# Varying a minibinder against a carrier domain-containing protein

The target is a carrier domain-containing protein.

Target sequence: MSIAPDTRGARRAGPVDRPSPRGTAPDLELWLTGRVAFHLRRTADEIDPDTPLADYGIDSVAAISICGEIEETYRMAVSPTIAYDFPTVHAIASHVAERLADRAAGREDPS

Starting binder: SMVDTLRRKVKEVLEKGKAEVKKKFPGNKDLLQKLQDIIDEVSKINDMSVMTQYVLQNIVDIVANDDLADELVQILEQVMDGVIGVVLEMEQ

Computed backbone of the complex, before any changes:
């Protein structure tokens, strides 16, 4: 059985490159789990979003890199101490999701 | 001011790290100069967020690019921890 004509190549290929903002805490948690796993050289399923990042032995280089990735992906200024103020994937995701919701409602400037 | 306080404390952390590099690895003039350049630039920065980001990103870049011995990397990570600690304390 041959595949139907490939119409997927005619679709807008560029706009699907944003993994965010699915601006809810669960979507951010999934994305952040992947980034933490990358920096720890683990798979995403090895990362428990409720375990402190320090327990995985995350170092300052990885923590600061994650801060920069959040800033780029979500277009927001992020304290370089975010992974220390919010020491789990769940806590960071919740904090960023709250800021995105506040921005969407007009309660917070992006800068 | 808070910026002056941050600058002073951050420079103290950087100077301690530089002194430890000099004590243990006095022949690594390149790293010593890079640390001094960071210290010198901190003196010119008048925004707390810009200062903190400058220091931490430059140290990350040194670790990533300079192929340092493990003990030197540990010293630089301790400097980063010190800078982060200052920022966290001042956020209280």

None of these binders has been made or tested, so every structure and binding effect here is a prediction.

## Round 1: E77→K

E77, on the binder's helix 4, rests against the target's D59, putting two negative charges side by side. With lysine here, the design is predicted to bind more tightly. K77 forms a salt bridge with D59 and also touches target V61, so the gain probably comes from turning repulsion into attraction. This variant becomes the template, the best design so far, on which new mutations are made.

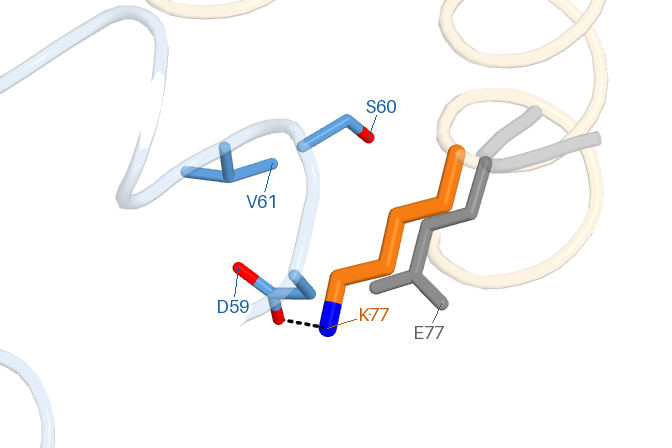
E77→K near target D59, S60 and V61, with the old side chain in gray, the new one in orange and target residues in blue. Dashes in these pictures mark polar contacts in a single prediction; the text goes by what most predictions agree on, which may be fewer bonds.

## Round 2: L56→K

L56, on binder helix 3, lies against the target's I64 and P80. Lysine makes a far poorer predicted binder, with no reliable placement on the target. A likely reason is the cost of burying a charge against nonpolar side chains. The template keeps L56.

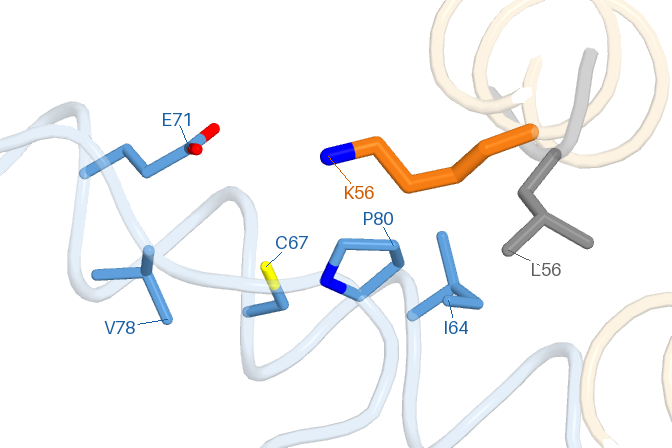
L56→K with target I64, C67, E71, V78 and P80.

## Round 3: M80→E

The binder's M80 reaches from helix 4 to target S60, V61 and I64. The modelled interaction gets much weaker with glutamate. The binder shifts to a different pose, where E80 pairs with target R35 and touches F38. The original, largely nonpolar patch presumably cannot accommodate the charge, and a salt bridge elsewhere does not make up for it.

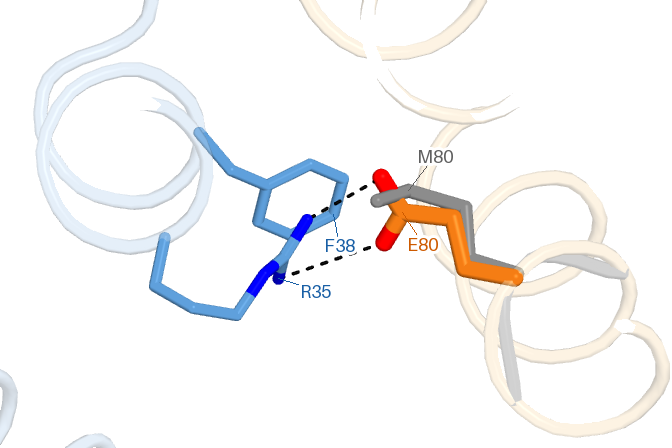
M80→E beside target R35 and F38, with the old binder overlaid on the new pose.

## Round 4: A69→S

A69 sits in a binder loop and has no consistent contact with the target. Predicted binding is essentially unchanged by serine. S69 finds no lasting partner either, which probably explains why its hydroxyl matters so little. The mutation is not carried forward.

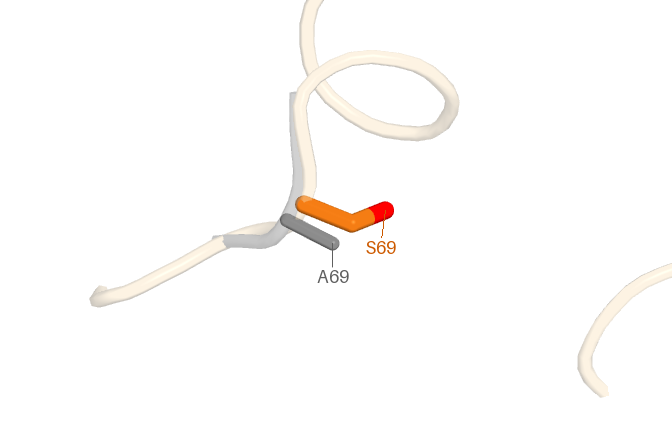
A69→S, with no target residue near enough to show.

## Round 5: L56→I

Binder L56, which touches target I64 and P80, is exchanged for its isomer. The variant is predicted to bind much more weakly, and no convincing complex emerges. Isoleucine is similarly hydrophobic but branches closer to the backbone, suggesting that this position depends on shape as well as greasiness.

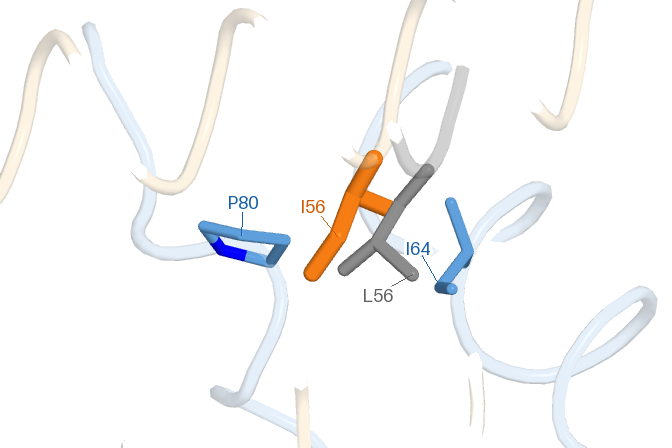
L56→I next to target I64 and P80.

## Round 6: I84→W and V87→L

Both mutations are on binder helix 4, where I84 meets target I64 and Y84, and V87 meets target T81. Together they give a much poorer predicted binder with no well-defined pose. The larger side chains may crowd the interface, though the effect cannot be assigned to either alone.

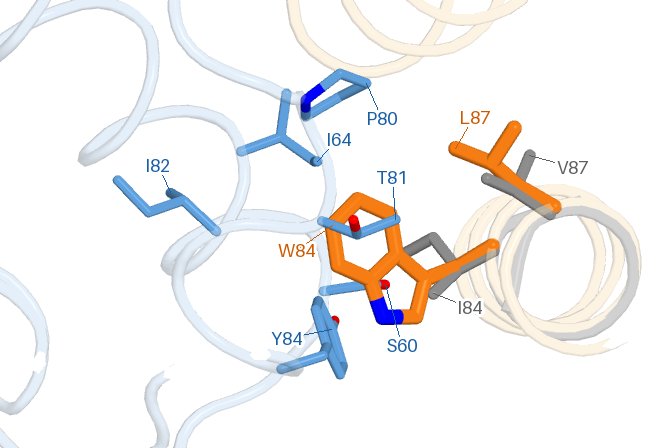
I84→W and V87→L overlaid on the earlier pose, with target residues including I64, T81 and Y84.

## Round 7: V60→I

In the template, V60 on helix 3 nestles against the target's V61 and I64. Isoleucine adds just one carbon, and the modelled interaction becomes far weaker. I60 touches the same target residues, so the contacts do not explain the drop. There may simply be little room to spare.

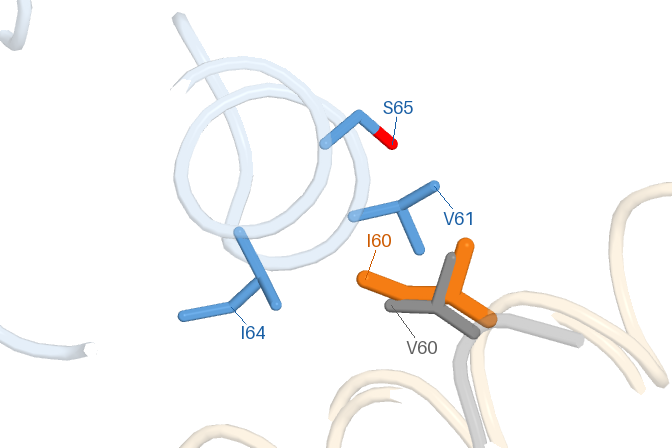
V60→I with target V61, I64 and S65.

## Round 8: L88→D

L88, on binder helix 4, leans on target T81 and Y84. The aspartate variant is predicted to bind more weakly. It docks differently, with D88 only grazing target R8. Aspartate is probably too short and polar to cover the tyrosine ring, and the target's nearby D85 may repel it.

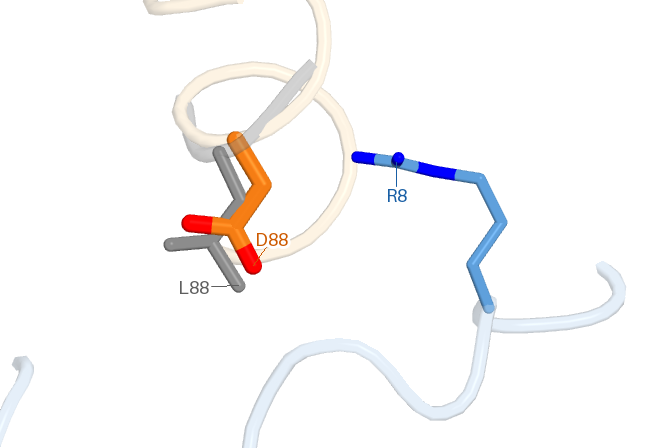
L88→D near target R8, with the old binder superimposed on the new pose.

## Round 9: S49→E and Q57→F

On binder helix 3, S49 has no regular target partner and Q57 only brushes target I64. The double mutant is a better predicted binder. F57 lies across target I64, C67 and G68, E49 lightly touches target V78, S79 and P80, and the binder's unchanged Q53 now meets P80. An aromatic ring covering nonpolar surface is a plausible explanation, but neither mutation is tried alone. Both join K77 in the template.

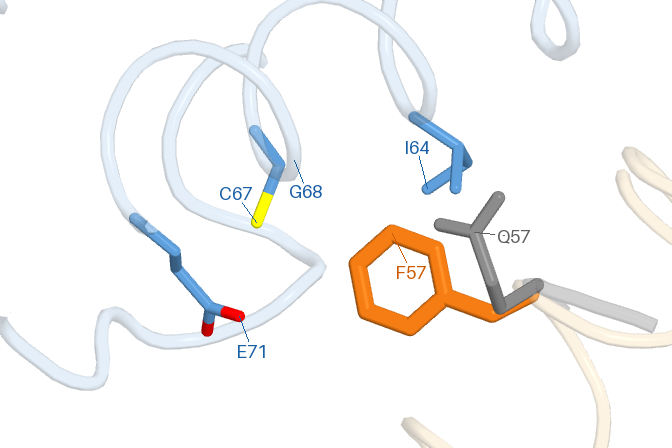
Q57→F with target I64, C67, G68 and E71.

## Round 10: V60→A

Binder V60, which contacts target I64 in the new template, is trimmed to alanine. Predicted binding weakens sharply. A60 hardly reaches I64, probably leaving a gap in the packing. Since the larger isoleucine also fares badly, this spot appears to be sized for valine.

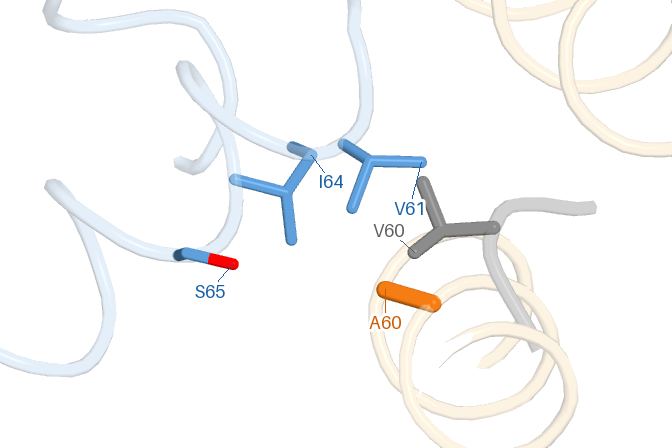
V60→A beside target V61, I64 and S65.

## Round 11: I84→R and L88→V

The binder's I84 and L88 both rest on target Y84, and L88 also touches target T81. Mutating the pair makes the modelled interaction much weaker, and the binder's position becomes uncertain. Arginine brings charge to a hydrophobic contact while valine shortens its neighbour's reach. Either or both could spoil the packing around Y84.

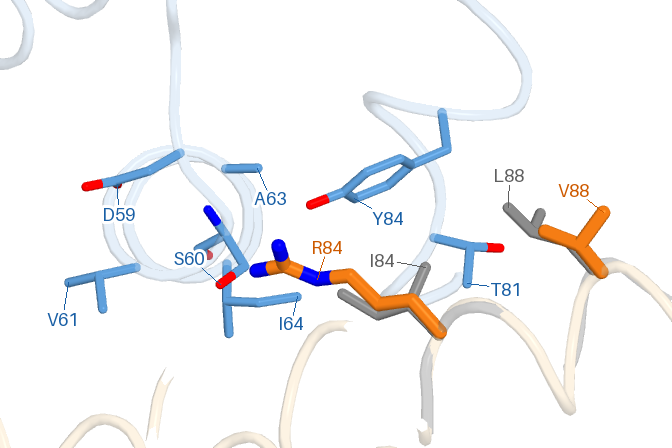
I84→R and L88→V placed on the earlier pose, with target residues including S60, I64, T81 and Y84.

## Round 12: L88→I

This time binder L88, the partner of target T81 and Y84, changes on its own. The result is a poorer predicted binder. I88 keeps those contacts, but on the neighbouring helix, binder F57 loses touch with target C67. The different branching may tilt the binder enough to loosen another part of the interface.

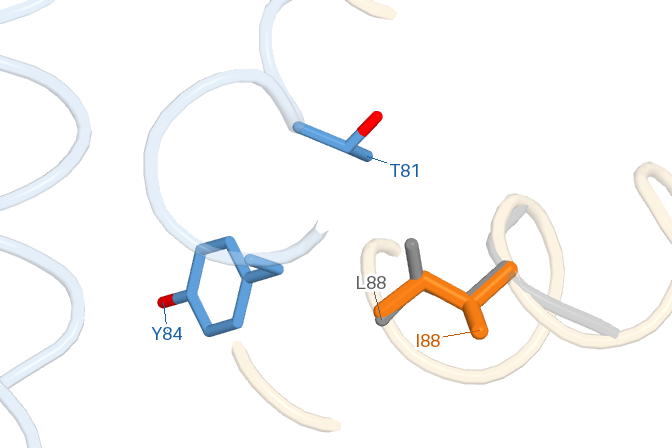
L88→I by target T81 and Y84, with the old binder overlaid on the new pose.

## Round 13: Q53→K

Q53, on binder helix 3, hydrogen-bonds to target E71 and to the backbone of target V78, while lying against P80. With lysine, the modelled interaction gets stronger. K53 preserves the backbone bond and the proline contact, and its link to E71 becomes a salt bridge. Adding charge attraction without giving up a partner is the likely benefit. The template now carries E49, K53, F57 and K77.

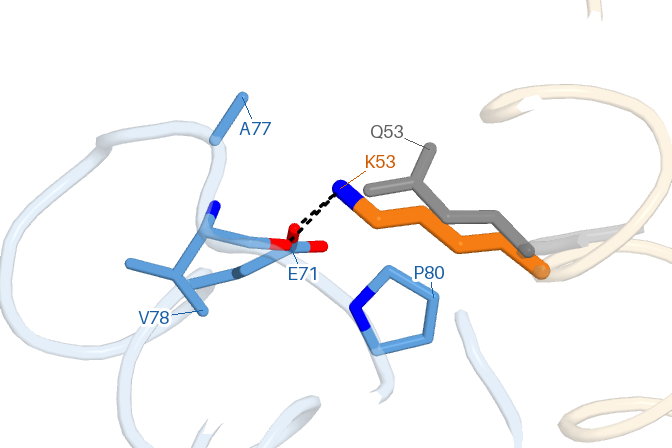
Q53→K among target E71, A77, V78 and P80.

## Round 14: L88→R

Arginine replaces binder L88, which still sits against target T81 and Y84. The variant is predicted to bind about as tightly as the template. R88 retains both contacts and adds a salt bridge to target D85. Its long carbon stem seems able to stand in for leucine, while the cost of ordering and desolvating it may cancel the gain from the charge pair. L88 stays in the template.

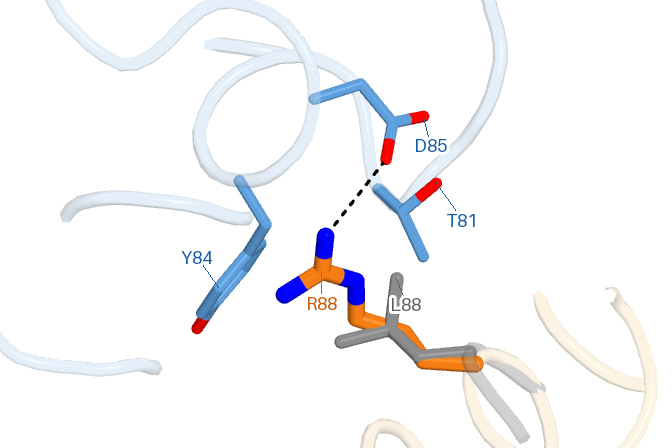
L88→R with target T81, Y84 and D85.

## Round 15: M80→R

Binder M80, in contact with target S60, V61 and I64, becomes arginine. This is a far poorer predicted binder, for which no dependable pose is found. Taken with the glutamate variant, it suggests that the patch tolerates neither sign of charge.

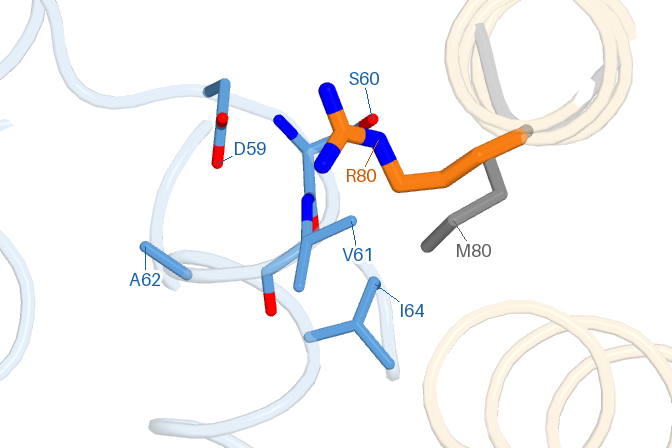
M80→R superimposed on the earlier pose, with target D59, S60, V61, A62 and I64.

## Round 16: T52→K and L56→N

On binder helix 3, T52 touches target P80 and L56 touches target I64. The double mutant is predicted to bind far more weakly. K52 and N56 keep those respective partners, although binder E49 loses its contact with P80. Polar asparagine may be a poor match for I64, consistent with the sensitivity of position 56, but K52 could also contribute.

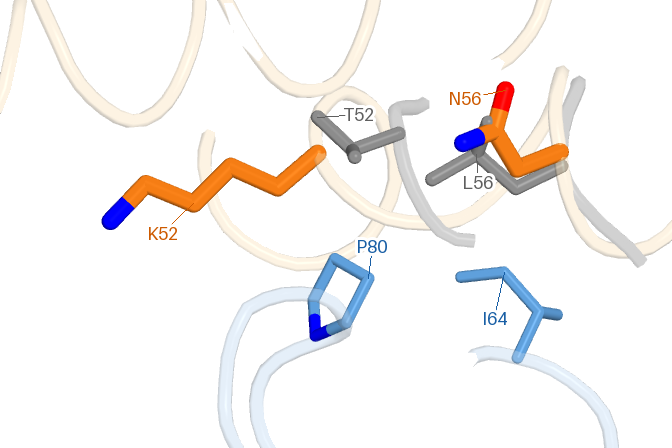
T52→K and L56→N near target I64 and P80.

## Round 17: M80→W

Tryptophan takes the place of binder M80, which spans target S60, V61 and I64. The modelled interaction weakens greatly, leaving no clear binding arrangement. Hydrophobicity alone seems insufficient here: methionine's slim, flexible chain probably fits where a broad, rigid ring cannot.

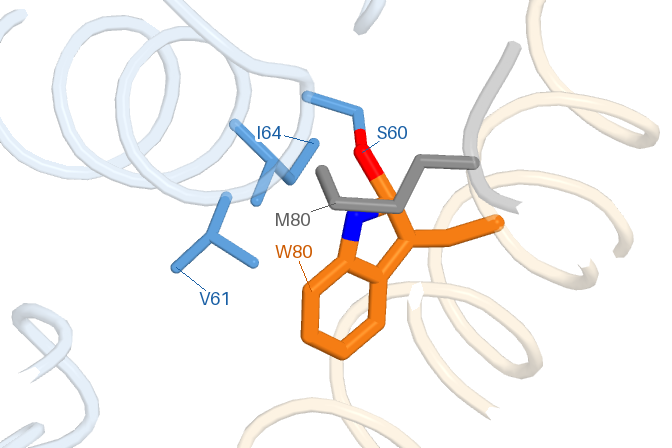
M80→W with target S60, V61 and I64.

## Round 18: K53→Y and V87→T

Binder K53 pairs with target E71, bonds to the V78 backbone and rests on P80, while binder V87 touches target T81. Changing both yields a much poorer predicted binder. Y53 keeps the backbone bond and lies against target C67, V78 and P80, but the salt bridge is gone. T87 still meets T81, with a hydroxyl in place of a methyl group. The lost charge pair is a plausible cause, though the two effects cannot be separated. Neither mutation is kept.

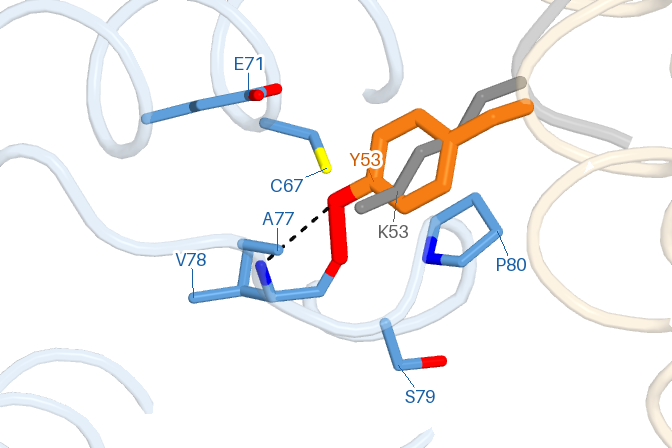
K53→Y with target residues including C67, E71, V78 and P80.

## What the target wants from a binder

The best design overall is the template from round 13, which combines S49→E, Q53→K, Q57→F and E77→K. It is predicted to bind far more tightly than the starting binder, and its interface is modelled with confidence.

Final binder: SMVDTLRRKVKEVLEKGKAEVKKKFPGNKDLLQKLQDIIDEVSKINDMEVMTKYVLFNIVDIVANDDLADELVQILKQVMDGVIGVVLEMEQ

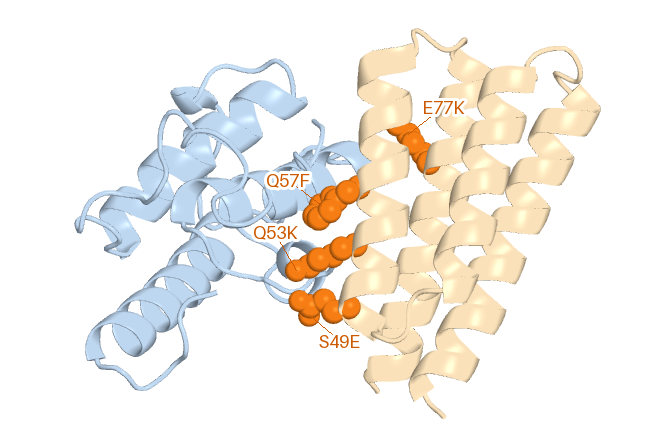
The final complex, with the target in pale blue, the binder in pale orange and side chains that differ from the start as orange spheres.

The predictions favor a closely fitted hydrophobic core around target I64, supplied by binder L56, F57, V60, M80 and I84. Leucine at 56, valine at 60 and methionine at 80 each far outperform every replacement tried, including other hydrophobic ones. Phenylalanine at 57 extends the core toward target C67 and G68, though its benefit is seen only together with E49.

Around that core, binder E49 and T52 meet target P80, V63 meets target V61, V87 meets target T81, and D81 hydrogen-bonds to target S60. Binder position 88 appears to need a side chain that reaches over target T81 and Y84 without branching near the backbone, as leucine and arginine do.

The predictions also favor lysines at binder positions 53 and 77, opposite the target's acidic E71 and D59, although a salt bridge from position 88 to target D85 brings no net gain. They argue against charges in the core, an acid at position 77 or 88, and even small changes of size or branching at positions 56 and 60.